Shaping a nanobody against a HEPN domain-containing protein

A glutamate sits on a helix of the target, a HEPN domain-containing protein, facing the CDR2 loop of a nanobody. Histidines, tyrosines and a mix of charged and uncharged side chains fill out the site.

Target sequence: MSPALQKLLEERKIMRIRRDPALVAKEVAAAKADLKDAKESLALKKSKWATIQGYYAMFHSARALLHEKGFREKSHHALLVAVRELYASEIERSLMQEFEHGMYLRQEADYGLKFSERGAQDVIETAEKMLERTKAVLKLK

Starting nanobody: QLQLVESGGGLVQAGGSMRLSCAASRNVEDDIVGWHRQAPGKQRELVAKILVYSEFYADSVKGRFTISRDNTKNTVYLQMNSLKVEDTAVYYCAAKNFDDKPNYWGQGTQVTVSS

Folding the sequences together gives this model.
């Protein structure tokens, strides 16, 4: 177990849970739904909502991966770190940095009133990559 | 509740170096921590920010400034090298959370670069 993952457990920022395929499937379905909604919002020039929805598509993809390993997160930071540590051989470091950037862009859209069409496009592109990688890791169609 | 205290500002000659510190009252490793600056008569601007895996810099400081953190001391640093007169400003530390917490700001520290 990596030092970073052990620290998250000791600080109770993640918790062990019994693996439940139904929870994994629910998170993947939520990721697909949020990605679809994000693309529709972007097409309507609603860049704020597209950013938020695209981020949550990433979030649900990451949570599916975490649930597959028998863990539950307590925060967005814990989710990011845990998935990166648990899937270092399956998911590129650069994609996890894109996920981190998506977290930032969502924060700026929600609370900073800072968003753009380009930022929304970037978030949606990352969400697509994350969903495809998640489906590949979980061996889903 | 989060308190942020900046230190390390002062007067420095152009071409010189200075390190600012932002001491937080609690662990901020889950937060986005950044440095902003405001020169007289100008809008406050982002200088640098540090996340878990990423660091971002304004173009005007890229290659000259480095943001870093020491989570054992709950402190974020801004190392400023090759200082220019246009770097003169009040520098503010700010923290915000991915999880819907309010933004927190420090009181600011003056940096003055003389020719």

All structures and outcomes here are computed, not measured. Numbering runs sequentially along each chain and follows no antibody scheme. Every swap is made in the nanobody, on the best design so far, called the current lead.

Binder S54 in CDR2 hydrogen-bonds to that glutamate, target E100, through both side chain and backbone. Is S54->Y predicted to improve on the starting design?

Result: No, it is a step backward. The variant has no reliable modelled placement, so crowding by the large ring is only a guess.

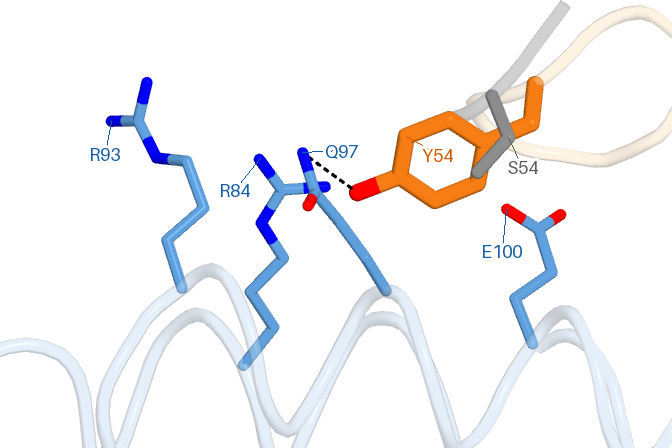
S54->Y near target R84, R93, Q97 and E100, with the old side chain gray, the new one orange and target residues blue. In every panel, a dashed line is a polar contact in that particular model; a bond that most other predictions lack is treated as absent in the text.

N97->T changes a CDR3 residue whose backbone bonds to target Q107. Which is expected to bind more tightly, this variant or the current lead?

Result: The lead. No dependable pose emerges, and a backbone contact does not explain why the side chain matters.

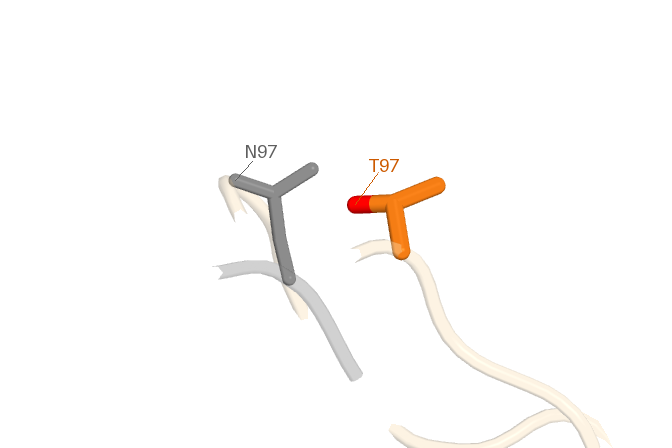
N97->T, with no target residue near enough to draw.

Binder V52 meets target E100 through a backbone hydrogen bond. Is V52->T bad news for predicted binding?

Result: No, it is good news, and the variant becomes the lead. Threonine keeps that bond and adds one to target H77. It probably helps by offering a hydroxyl in nearly the same shape as valine.

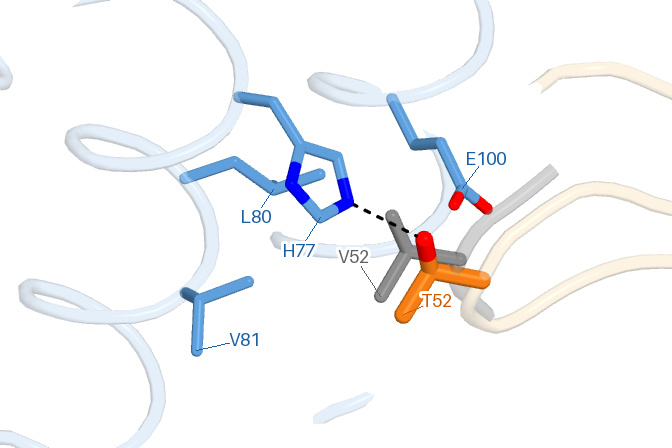
V52->T near target H77, L80, V81 and E100.

Binder I32 rests on target Y104, binder K96 touches target Y104 and Q107 and pairs with E108, and binder K101 has no lasting contact. Is I32->F/K96->R/K101->G a predicted improvement?

Result: Yes, and all three swaps carry forward. F32 spans target Y104 and Q107, R96 only grazes the target, and G101 stays out of contact. The broader ring may outweigh the lost salt bridge, though no swap is tested alone.

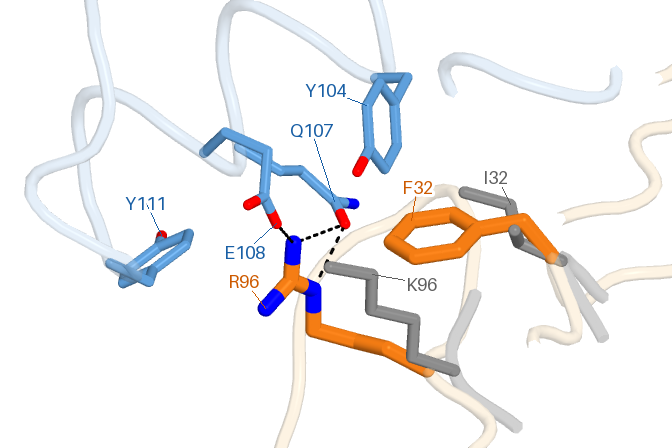
K96->R and I32->F near target Y104, Q107, E108 and Y111.

K49->I/R96->H/D99->Y replaces a lysine lying on target Y104, the loosely engaged arginine, and an aspartate bonded to target S75 and the backbone of H76 and H77. Does the variant or the lead bind more tightly in the prediction?

Result: The lead does. I49 still touches target Y104, H96 bonds to target Q107, and Y99 lies along target K74 and S75. Losing the aspartate's bonds may be the cost, but binder F32 and N97 also lose contacts with target Q107.

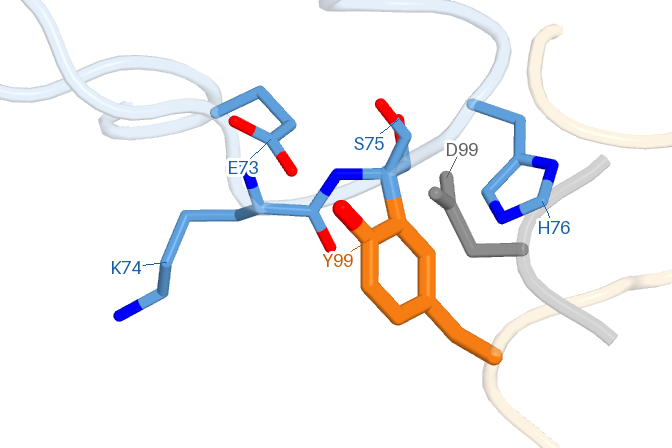
D99->Y near target E73, K74, S75 and H76, with the old binder laid onto the new pose.

Binder F56 leans on target H101, while binder F98 touches target H77 and bonds through its backbone to target Q107. Does F56->I/F98->Q harm predicted binding?

Result: No, it helps greatly, and this is the new lead. I56 reaches target H101 and Y104. Q98 keeps the old contacts, hydrogen-bonds to target H77 and touches M103. An amide plausibly suits that histidine better than a phenyl ring does, although the two swaps share the credit.

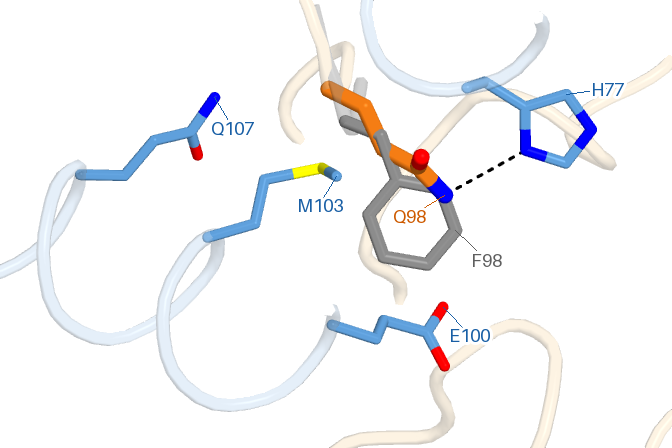
F98->Q near target H77, E100, M103 and Q107.

Binder R96 now lies against target Q107 and Y111, and binder N97 retains its backbone bond to target Q107. Is R96->Y/N97->Q expected to be an advance?

Result: No, it is a large step backward. Y96 gains bonds to target Q107 and E108, but binder Q97 disengages and binder D100 loses contacts with target Q107 and Y111. The pair may unsettle CDR3.

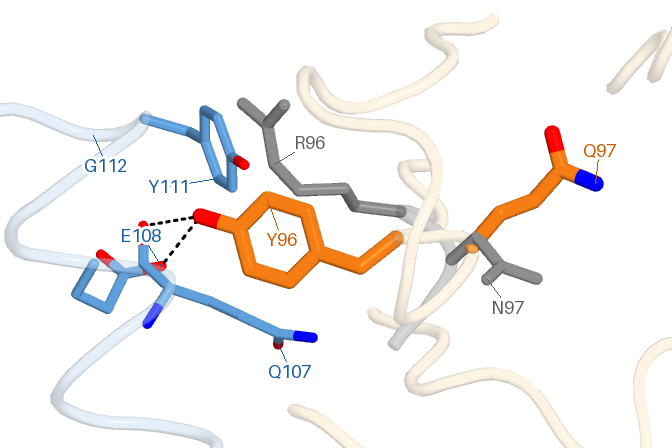
R96->Y/N97->Q near target Q107, E108, Y111 and G112.

Binder L51 covers target E100 and Y104. Binder D100 forms a salt bridge with target R106 and bonds to Q107 and Y111. Which has the stronger predicted binding, L51->K/D100->V or the lead?

Result: The lead, by far. The variant cannot be placed with confidence. Valine cannot make the aspartate's polar bonds, a likely cost, though the lysine may contribute.

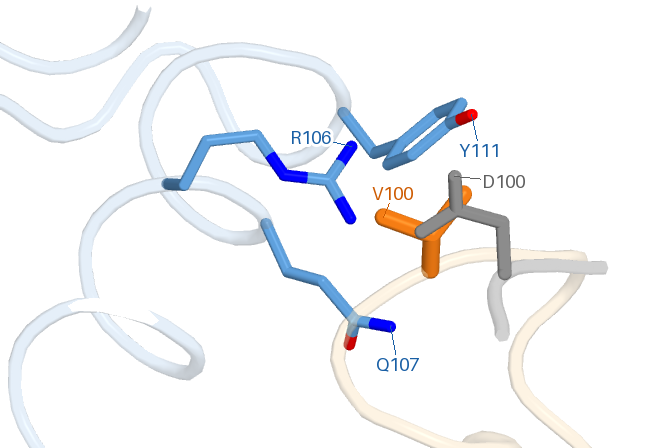
D100->V near target R106, Q107 and Y111, with the variant laid onto the earlier design's pose.

Binder Y53 sits on target L80 and R84, and binder I56 on target H101 and Y104. Is Y53->D/I56->N bad news for modelled binding?

Result: Yes, very bad news. D53 forms salt bridges with target R84 and R93 but leaves L80, and N56 hardly reaches target H101. The new charge pairs apparently cannot replace the lost nonpolar contact.

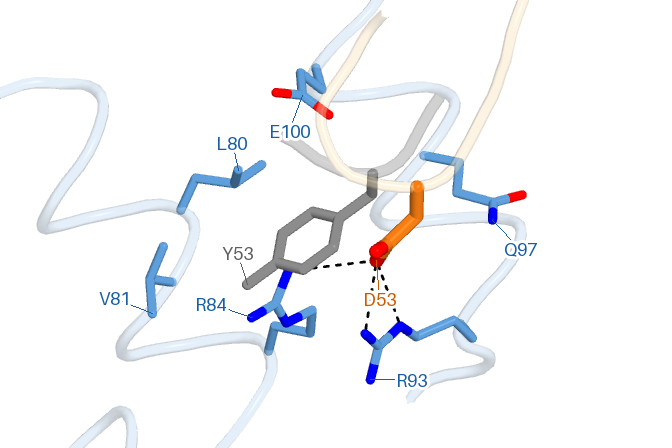
Y53->D near target L80, V81, R84, R93, Q97 and E100.

F32->A/Y53->F/D100->T removes the ring lying on target M103, Y104 and Q107, the hydroxyl of the tyrosine on target L80 and R84, and the charge facing target R106. Is it predicted to beat the lead?

Result: No, it falls far behind. F53 stays well seated, adding target V81 and E100, while A32 and T100 make no stable contact. Those two losses seem the likelier cause.

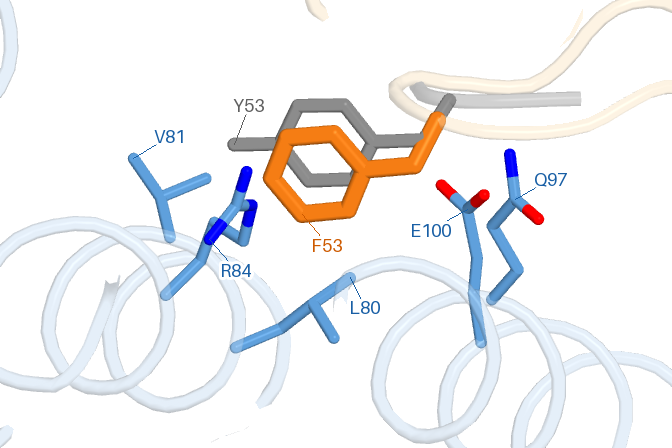
Y53->F near target L80, V81, R84, Q97 and E100.

Binder D30 pairs with target K13 and bonds to H77, while binder F32 spans target M103, Y104 and Q107. Between D30->F/F32->L and the lead, which is modelled to hold more tightly?

Result: The lead, by a wide margin. F30 touches target K7 and H77, L32 reaches only target Y104, and the salt bridges from binder positions 29 and 30 vanish. Lost charge pairing and narrower coverage could both matter.

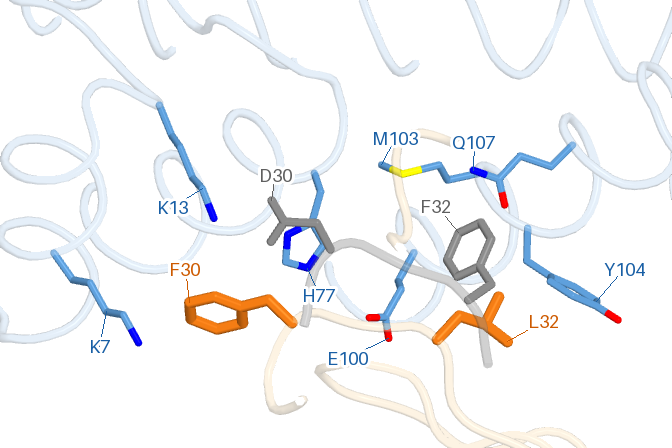
F32->L and D30->F near target K7, K13, H77, M103, Y104 and Q107.

L51->I/R96->L alters the leucine on target E100 and Y104 and the arginine on target Q107 and Y111. Does predicted binding suffer?

Result: Yes, severely. With no trustworthy pose, there are no contacts to explain the loss or to single out either swap.

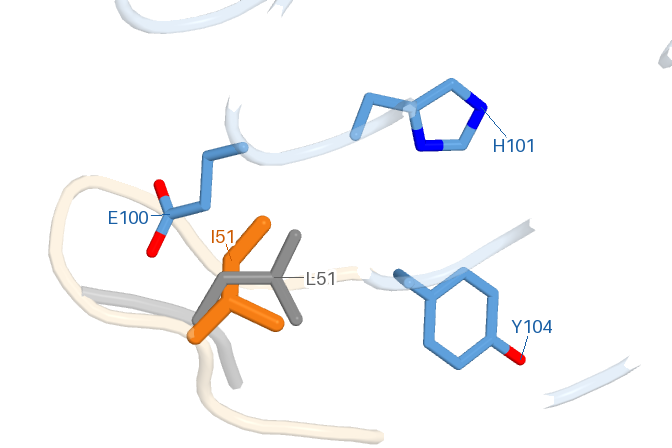
L51->I near target E100, H101 and Y104.

F32->I/Y53->P/D99->Y replaces the rings lying on target Y104 and L80, along with the aspartate at target S75 and H76. Is an improvement expected?

Result: No, it is a major setback, with no settled pose. Proline is a suspect because it removes an aromatic ring and constrains a backbone that bonds to the target, but its effect is not isolated.

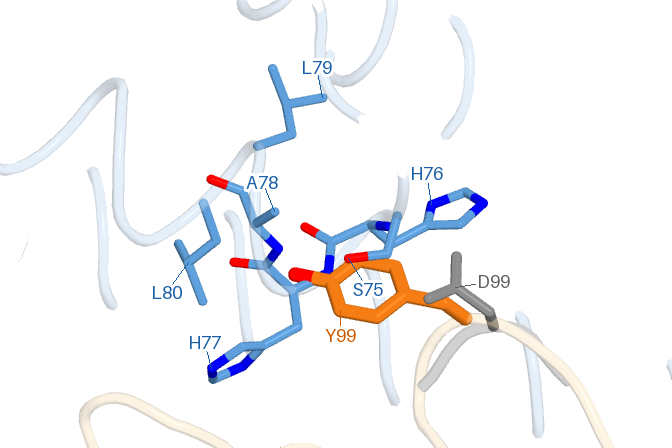
D99->Y near target S75, H76, H77 and L80, with the variant laid onto the earlier design's pose.

Binder D99 nestles against target S75 and H76 and bonds to the latter's backbone. Which is predicted to bind better, D99->S or the lead?

Result: Neither; they look about equal, and the lead keeps D99. Serine preserves the bond to target H76, suggesting that a small polar side chain suffices without a charge.

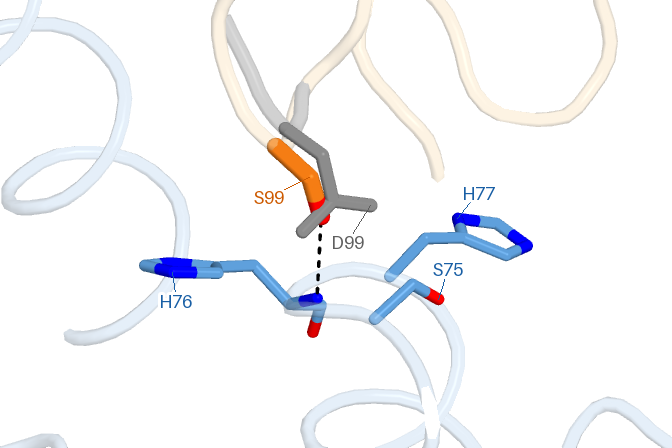
D99->S near target S75, H76 and H77.

Binder L51 contacts target E100 and Y104, whereas binder S54 now only brushes target E100. Is L51->G/S54->V bad news for computed binding?

Result: No, it is good news, and the variant takes the lead. G51 makes little contact, but V54 presses on target E100 and bonds to it through the backbone. Binder F32 and Q98 also gain contacts with that glutamate. Removing the leucine may let its neighbors close in, though either swap could be responsible.

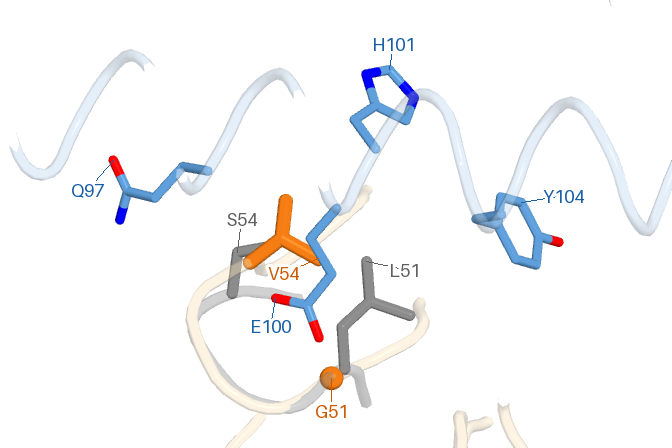
S54->V and L51->G near target Q97, E100, H101 and Y104.

Binder I56 touches target H101 and Y104, and binder Q98 now hydrogen-bonds to target H77 and E100. Is I56->Y/Q98->L a predicted step forward?

Result: No, it is a long step back. Y56 touches only target H101. L98 sits among the same neighbors as glutamine but cannot make its side-chain bonds, which probably accounts for part of the loss.

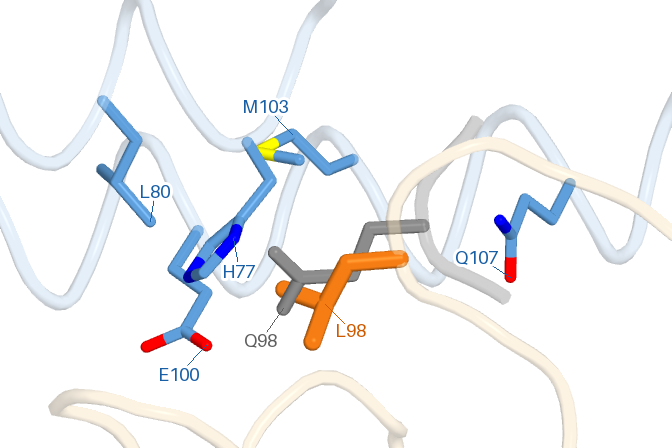
Q98->L near target H77, L80, E100, M103 and Q107.

The best design overall carries I32->F/L51->G/V52->T/S54->V/F56->I/K96->R/F98->Q/K101->G. It is predicted to bind far better than the start, with a confidently modelled interface.

Final nanobody: QLQLVESGGGLVQAGGSMRLSCAASRNVEDDFVGWHRQAPGKQRELVAKIGTYVEIYADSVKGRFTISRDNTKNTVYLQMNSLKVEDTAVYYCAARNQDDGPNYWGQGTQVTVSS

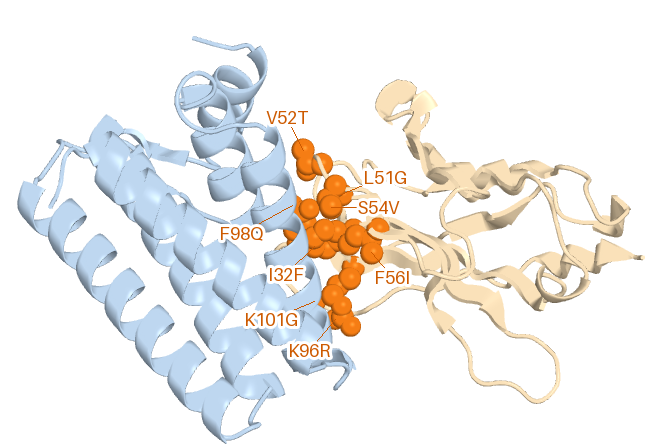
The whole final complex, with the target pale blue, the binder pale orange and side chains that differ from the start as orange spheres.

The predictions favor compact, neutral hydrogen-bonding side chains facing target H77 and E100. Binder T52 is the one gain shown by a single swap, and Q98 appears to complement it. Around them, the better designs supply nonpolar surface: binder F32 across target M103, Y104 and Q107, an aromatic ring at binder 53 on target L80 and R84, and binder I56 on target H101 and Y104. Binder G51 and V54 are favored as a pair.

Elsewhere, the predictions support keeping binder E29 against target K7, binder D30 by target H77, binder R96 and N97 along target Q107, and binder D100 against target R106. Binder 99 accepts aspartate or serine. The changes to avoid are tyrosine at binder 54, threonine at 97 and, judging from combined swaps, tyrosine at 99, loss of the aromatic rings at 32 and 53, or loss of the acids at 30 and 100. New salt bridges or hydrogen bonds do not ensure better predicted binding when neighboring contacts give way.